The starting design was a 65-residue helical minibinder, modelled against an ester cyclase from Mucilaginibacter.

Target sequence: MENEKSNTIRSWYNEVWNSGNAGAIAEMMHPEANAFGLSPEPIVGSDGFRPFYEAFNNDYAGIHVTVEKMLVDGDYVTAICTVTATHKQSGKPVNFMGTSITRVQEGKITEGWNFFDFLTLNLQTGKISPEQLV

Starting binder: LRKEAVEASREPRAVQERMLAEGEVTREHAEELLRIARKYGPAPSYFAGSFDPEAREEFRELLRQ

This is the structural model for those sequences.
């Protein structure tokens, strides 16, 4: 069952990632919110998210995030997603999954925990070879 | 690339595959993801909450409500 909190998360992916609206980051993510699981160190605030967003867009074209299913549990939204894009340097398509657990308060993301399959992504682009998995 | 980093990247995928097979996302799935994040500690490449035990416990408490 979807509500204002799940609609906020769907809008986040649609505006920021699917529509490439960088300005929406500051509108939808609280300046003190942290994002965990996207880099080795926490991303700090909406200002800290912008460099991560720009780096991903520098490397990948045609980014599309499909929200497959969601759970709303109080302020928390758990969303399982599929990400597709084209890796610019190699021309290879990428398709990987991830899950986010996001706290939404007053229409803004106030914290986020991410479990995206970057290992699959890096295998698809050739950044990591299968031999390195042994 | 260390085995622990590979396992830390693949264990959440098993939970995600269960979500898809069951056709829904449940609180138990979310709790399992948090357990995986706690298991791999402060150096997992890309897992939420692993570096802040208080944040992990706070999130777990909220899920119990």
């Amino acid at each position: 069952m979807e509500n204002e909190k799940s609609n906020t998360i769907r809008s986040w992916y649609n505006e920021v990632w699917n529509s490439g609206n960088a300005g929406a980051i500051a509108e939808m993510m609280h300046p003190e919110a942290n994002a965990f699981g996207l880099s080795p160190e926490p991303i700090v605030g909406s200002d800290g998210f912008r460099p991560f967003y720009e780096a991903f867009n520098n490397d990948y074209a045609g980014i599309h995030v499909t929200v497959e299913k969601m759970l709303v549990d109080g302020d928390y939204v758990t969303a399982i997603c599929t990400v597709t894009a084209t890796h610019k340097q190699s021309g290879k398509p990428v398709n990987f999954m991830g899950t986010s657990i996001t706290r939404v308060q007053e229409g803004k993301i106030t914290e986020g925990w991410n479990f995206f399959d970057f290992l699959t992504l890096n295998l698809q682009t050739g950044k990591i070879s299968p031999e390195q998995l042994v | 690339l260390r085995k622990e980093a590979v396992e830390a990247s693949r264990e959440p995928r098993a939970v995600q595959e269960r979500m898809l097979a069951e056709g829904e996302v449940t609180r138990e799935h979310a709790e399992e993801l948090l357990r995986i994040a706690r298991k791999y500690g402060p150096a997992p490449s890309y897992f939420a909450g692993s570096f802040d035990p208080e944040a992990r416990e706070e999130f777990r408490e909220l899920l119990r409500q």

The binder's first two helices lay across the target's strands. On helix 1, M19 and L20 covered target I80, Q16 hydrogen-bonded to target T99 and the backbone of target F115, and R13 formed a salt bridge with target D117. V25, in the next loop, rested on target K69, L71 and T78, while R27 on helix 2 paired with target D73. Binder residues P12, L33, A37 and F47 gathered around target F115. Every structure and binding effect described here was computed, not measured.

The first mutant, R27->A, gave a predicted loss of binding. Alanine could not replace arginine's salt bridge to target D73, and no reliable pose emerged, suggesting that the charge pair helped position the binder.

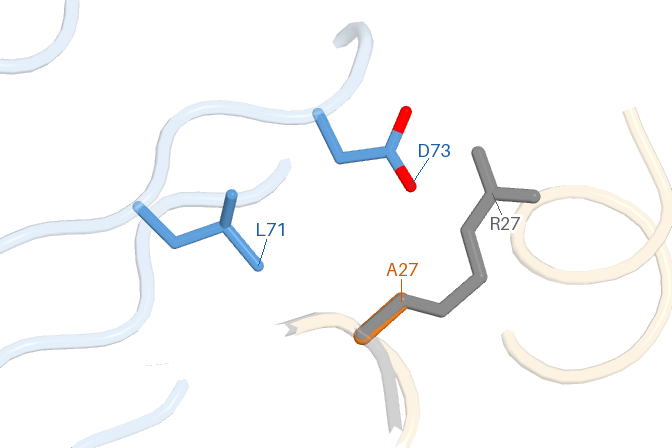
R27->A near target L71 and D73, with the old side chain gray, the new one orange and target residues blue. These views use one predicted model apiece and draw its polar contacts as dashes; only those that persist from model to model count as bonds in the text.

S50->V was predicted to boost binding. The loop serine had no steady partner, whereas valine lay against target K127, plausibly along the hydrocarbon part of the lysine. The pose shifted, and binder F47 gained contact with target L119. This mutant became the current lead, the base for further mutations.

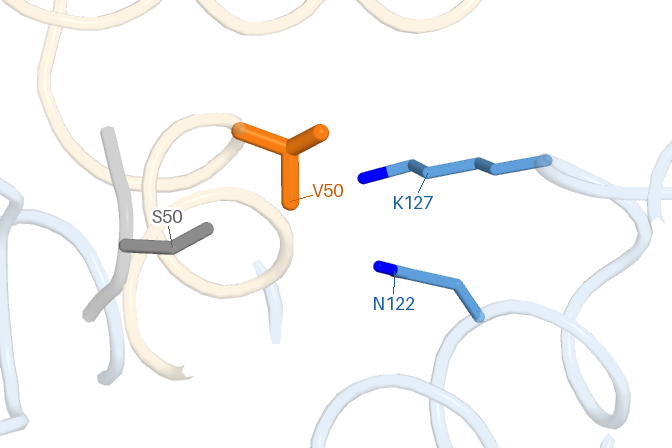
S50->V near target N122 and K127, with the old binder laid onto the new pose.

Combining V25->I with S45->G brought a large predicted loss. Valine had fitted against target K69, L71 and T78, and serine had hydrogen-bonded to the backbone of target S39. The mutant could not be placed with confidence, and neither mutation could be blamed alone.

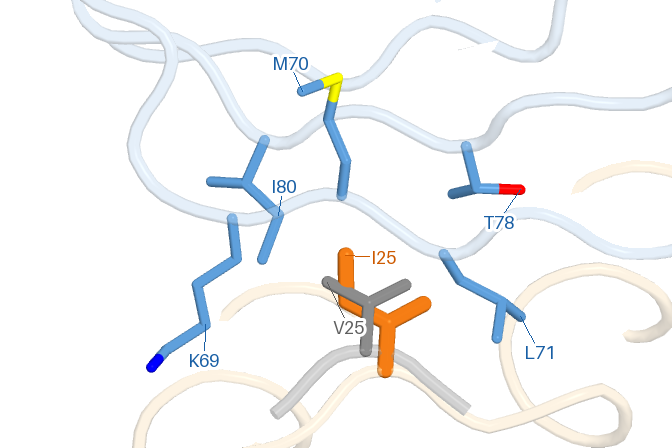
V25->I among target K69, L71, T78 and I80.

S45->Y with A48->V was predicted to diminish binding. Tyrosine gave up serine's contacts at target G37 and S39 for target F115, F116 and D117, while valine lost alanine's contact with target F118. The binder shifted and its S9 and F47 left target L119, perhaps to accommodate the added bulk.

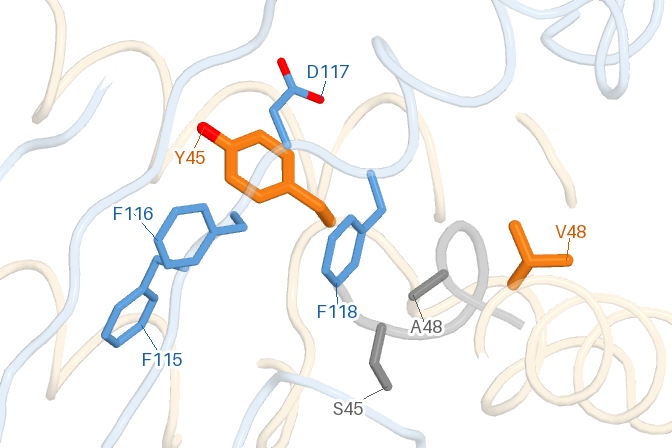
S45->Y and A48->V near target F115 through F118, with the old binder laid onto the new pose.

For M19->Y, the predicted loss was large. Methionine had leaned on target I80, and tyrosine left no dependable pose. A rigid ring may not have fitted where a flexible chain did.

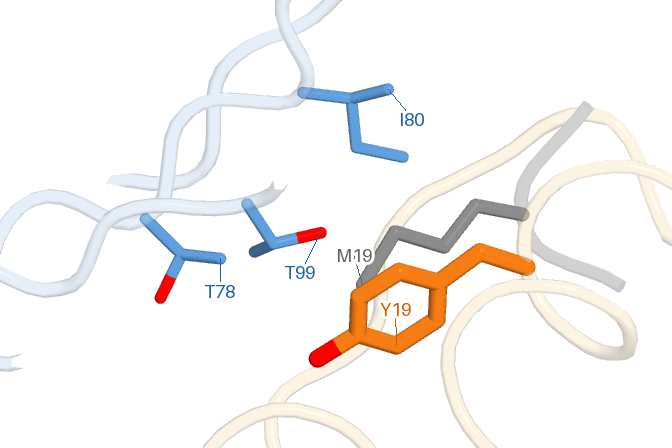
M19->Y beside target T78, I80 and T99.

P12->Y together with S45->K was predicted to diminish binding sharply. Tyrosine kept proline's contact with target F115, but lysine only grazed target P40 and lost the hydrogen bond to target S39. In the shifted pose, binder Q16 lost its bond to the target F115 backbone and binder A30 left target T78, so the disturbance reached beyond the mutated sites.

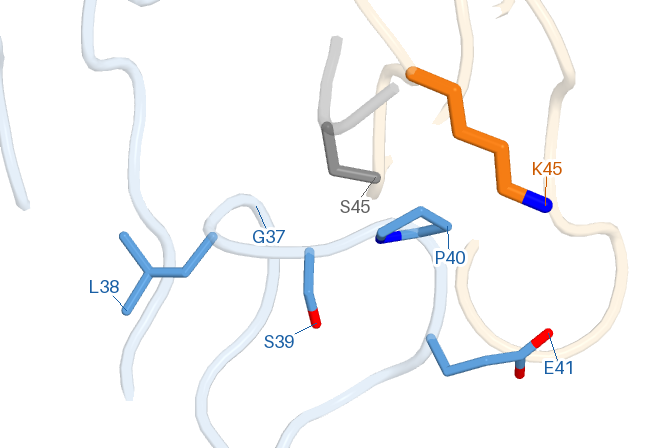
S45->K beside target residues G37 through E41.

A predicted loss followed R13->S with E58->L. Serine, short and neutral, barely reached target D117, arginine's salt-bridge partner. Leucine found target P40 where the lead's glutamate had no steady contact. The lost charge pair was a plausible cause, though it was not tested separately.

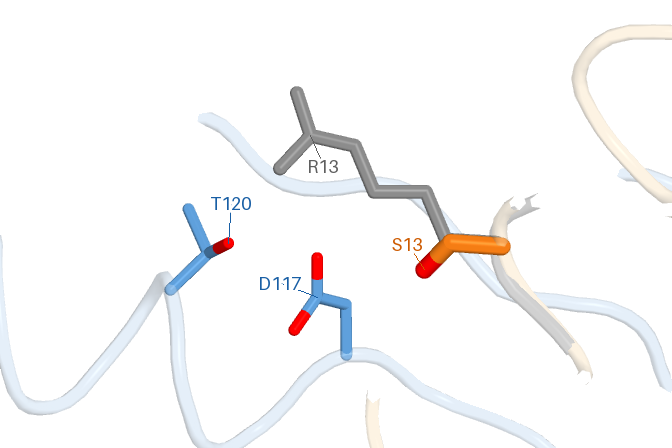
R13->S near target D117 and T120.

V50->L was predicted to diminish binding. The longer side chain traded target K127 for N122, and binder F47 lost target L119, while binder Q16 switched its backbone partner from target F115 to T99. Extra hydrophobic bulk apparently offered no advantage here.

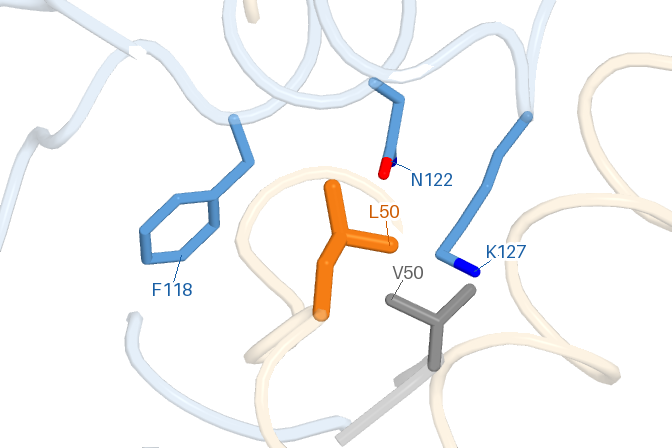
V50->L near target F118, N122 and K127.

Q16->M produced a predicted loss. Methionine still covered target I80, G98 and T99 and added target M97, but lacked glutamine's hydrogen bonds to target T99 and F115. New contacts elsewhere in the shifted pose did not compensate, suggesting that this spot needed a side chain able to satisfy polar groups.

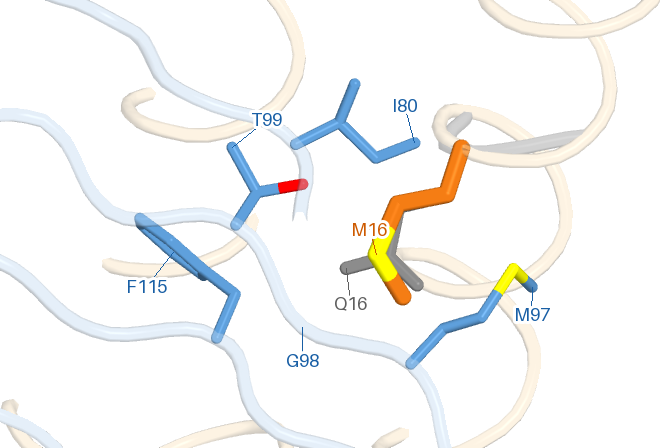
Q16->M among target I80, M97, G98, T99 and F115.

Pairing F51->H with F59->L led to a predicted loss. Binder F51 had nestled against target F56, Y60, F118 and L121, and the more polar histidine held none of that hydrophobic patch. Binder F59 had only brushed target I128, and leucine made no steady contact. Position 51 thus gave up more, although the two effects were not separated.

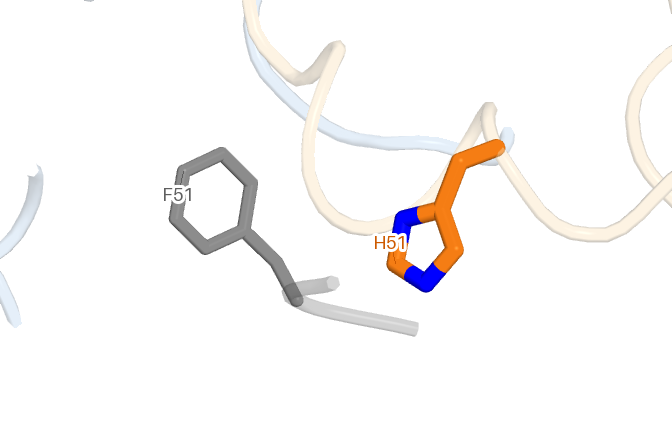
F51->H, with the old binder laid onto the new pose and no target residue close enough to draw.

A30->S was predicted to diminish binding. Serine kept alanine's contact with target T78 and added a hydrogen bond to it, while the pose shifted. A polar group must shed water to enter an interface, and the new bond may not have repaid that cost.

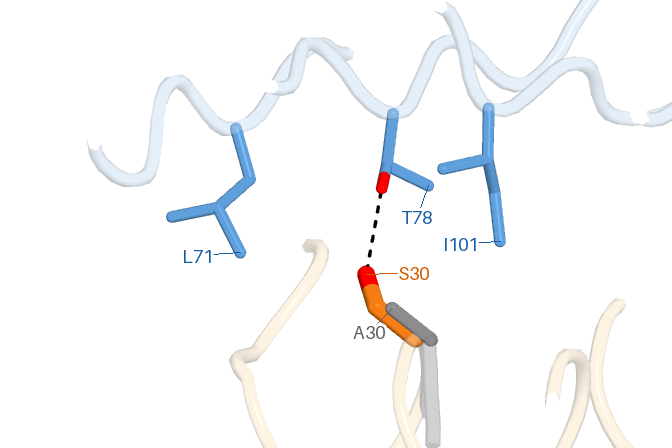
A30->S near target L71, T78 and I101.

P12->A with P44->M yielded a predicted gain. Alanine lost proline's contact with target F115, but methionine reached that ring from previously unengaged position 44. Binder R56 also gained a salt bridge to target D59, binder Q16 exchanged the backbone of target F115 for that of T99, and binder L33 left target I101. Methionine suits aromatic surfaces, but the credit belonged to the pair, and both joined V50 in the current lead.

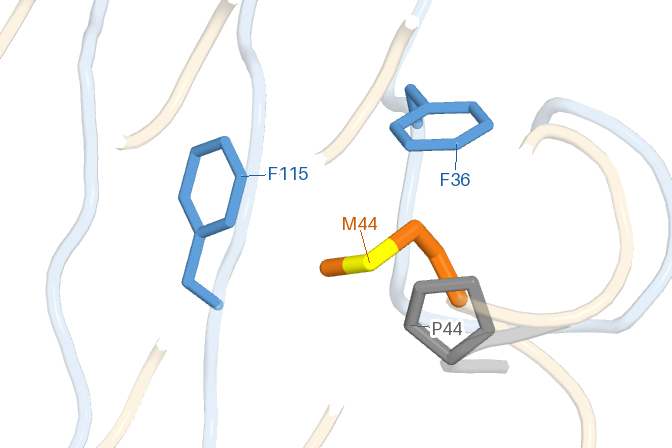
P44->M beside target F36 and F115.

With S45->D came a predicted loss. Serine had hydrogen-bonded to the target S39 backbone, whereas aspartate only skimmed target G37, S39 and P40. The bridge from binder R56 to target D59 also disappeared. Like tyrosine and lysine, aspartate may have been too large to sit well beside this loop.

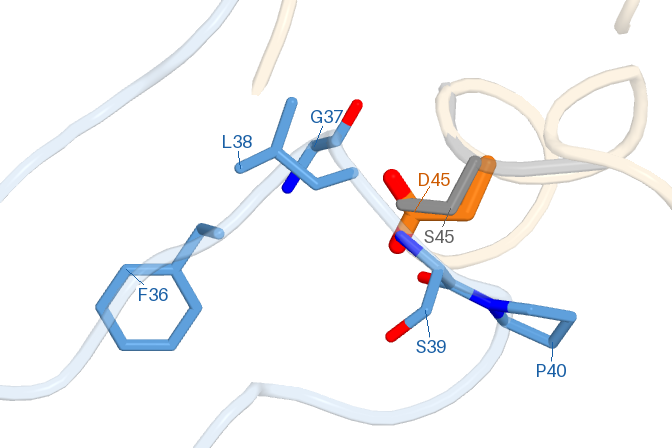
S45->D beside target residues F36 through P40.

A30->N was predicted to diminish binding greatly. Asparagine added a hydrogen bond to alanine's partner, target T78, and reached target I101, but binder L34 lost target W113 and binder R2 lost its bond to target Q132. Taken with the serine result, this suggested a site best filled by something small and nonpolar.

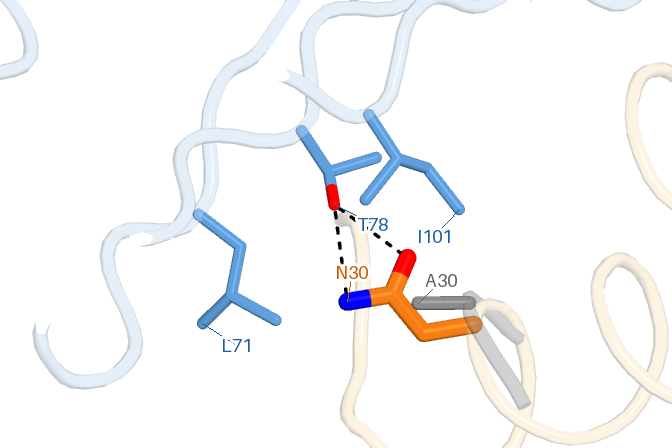
A30->N near target L71, T78 and I101.

V50->L, tried again on the newer lead, left predicted binding essentially unchanged. Leucine kept valine's contact with target N122 and exchanged target K127 for I128, apparently an even trade. The same mutation had been a loss earlier, so its effect depended on the surrounding design.

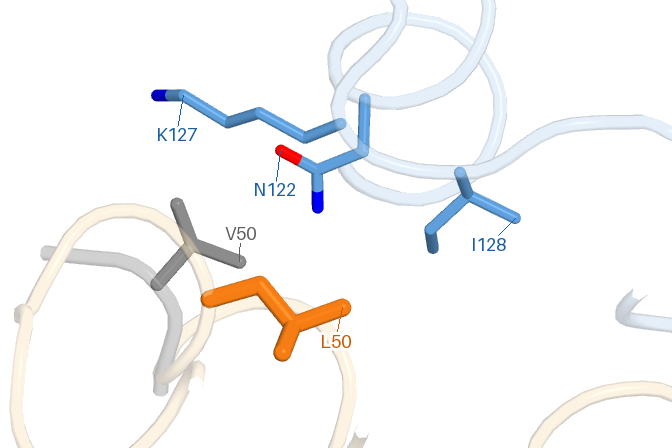
V50->L near target N122, K127 and I128.

V25->E caused a large predicted loss. Valine had sat against target K69, L71, T78 and I80, and no convincing pose was found with glutamate. Despite the nearby lysine, this largely nonpolar patch seemed to favor valine's compact, uncharged shape.

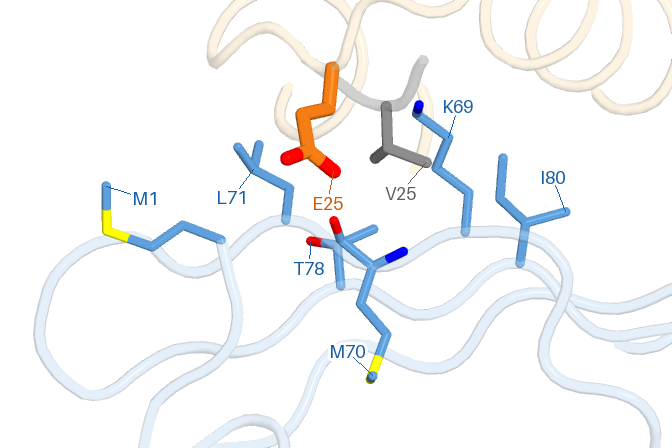
V25->E among target K69, L71, T78 and I80.

L33->W plus L34->M was predicted to diminish binding severely. Binder L33 had touched target T99 and F115, and binder L34 had touched target I101 and W113. The mutant's placement was uncertain. Tryptophan may have overfilled the space, though methionine could also have contributed.

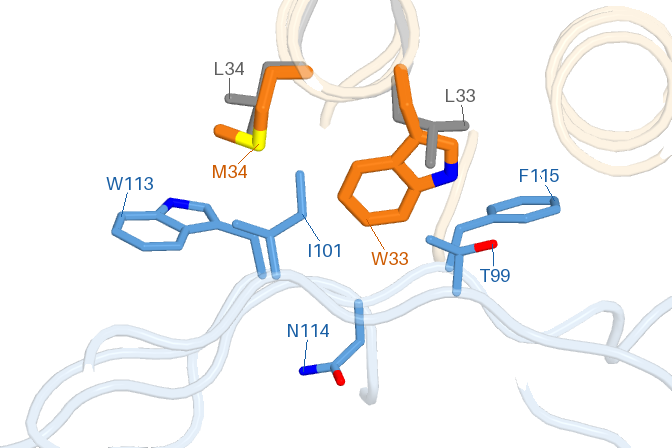
L33->W and L34->M near target T99, I101, W113 and F115.

R2->H with S45->G was predicted to boost binding, and both entered the current lead. Histidine lost arginine's hydrogen bond to target Q132, and glycine lost serine's to target S39. As the pose shifted, binder A12 met target F115, binder L33 regained target I101 and binder P42 met target P40, while binder F51 left target F56, Y60 and F118. Glycine may have let the binder settle differently, but the contacts did not clearly explain the gain.

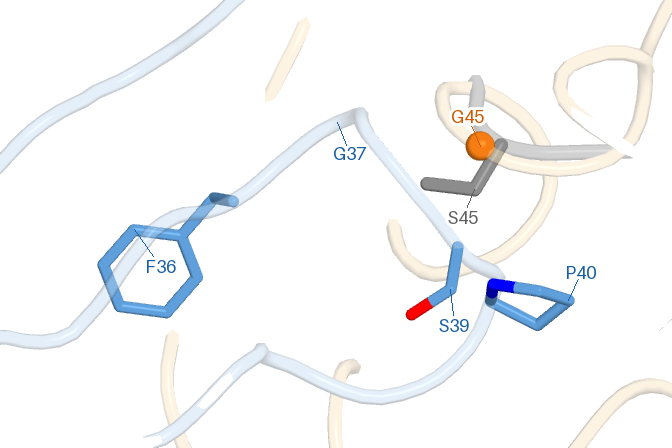
S45->G near target F36, G37, S39 and P40.

M19->Y with E58->I resulted in a large predicted loss. Methionine had contacted target I80, glutamate had no steady partner, and the mutant yielded no trustworthy pose. Since M19->Y alone had behaved similarly on an earlier lead, tyrosine was the likelier cause.

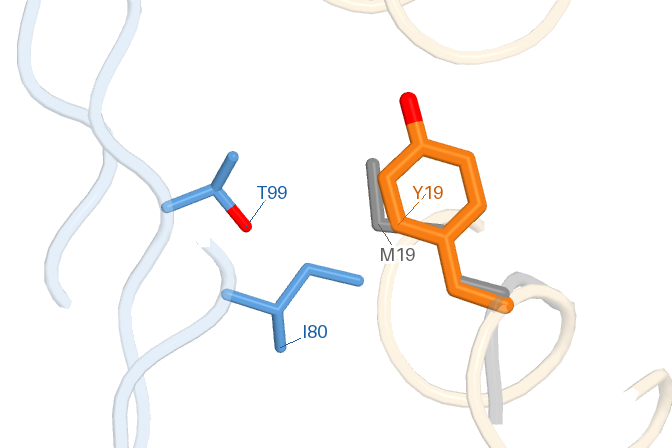
M19->Y beside target I80 and T99.

The best design carried R2->H, P12->A, P44->M, S45->G and S50->V. It showed a large predicted gain over the start, with a confidently modelled interface.

Final binder: LHKEAVEASREARAVQERMLAEGEVTREHAEELLRIARKYGPAMGYFAGVFDPEAREEFRELLRQ

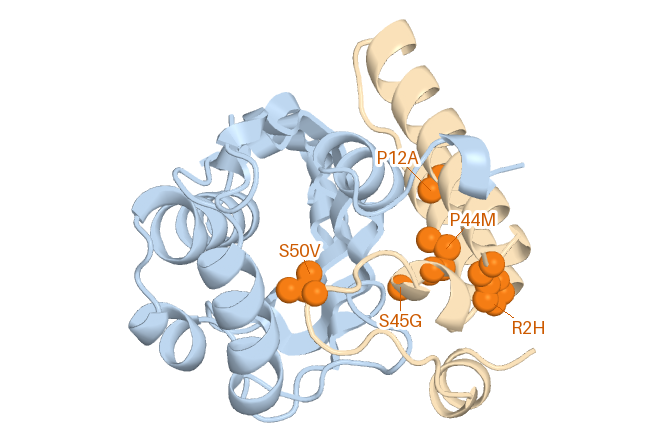
The final complex, with the target pale blue, the binder pale orange and side chains that differ from the start as orange spheres.

Against this target, the predictions favored closely fitting nonpolar side chains over the strands: flexible M19 on target I80, compact V25 on target L71 and T78, small A30 on target T78, and leucines at 33 and 34 over target I101. They favored polar residues where specific partners were available, with binder Q16 hydrogen-bonding to target T99, binder R27 pairing with target D73 and, less directly tested, binder R13 pairing with target D117. A modest hydrophobic residue suited binder position 50. Methionine at 44, against target F115, and glycine at 45 were each favored as part of a pair.

The predictions disfavored tyrosine at binder position 19, glutamate at 25, polar side chains at 30 and the removal of hydrogen bonding at 16. Every mutant with a residue larger than serine at 45 also fared worse, as did the double mutant carrying tryptophan at 33.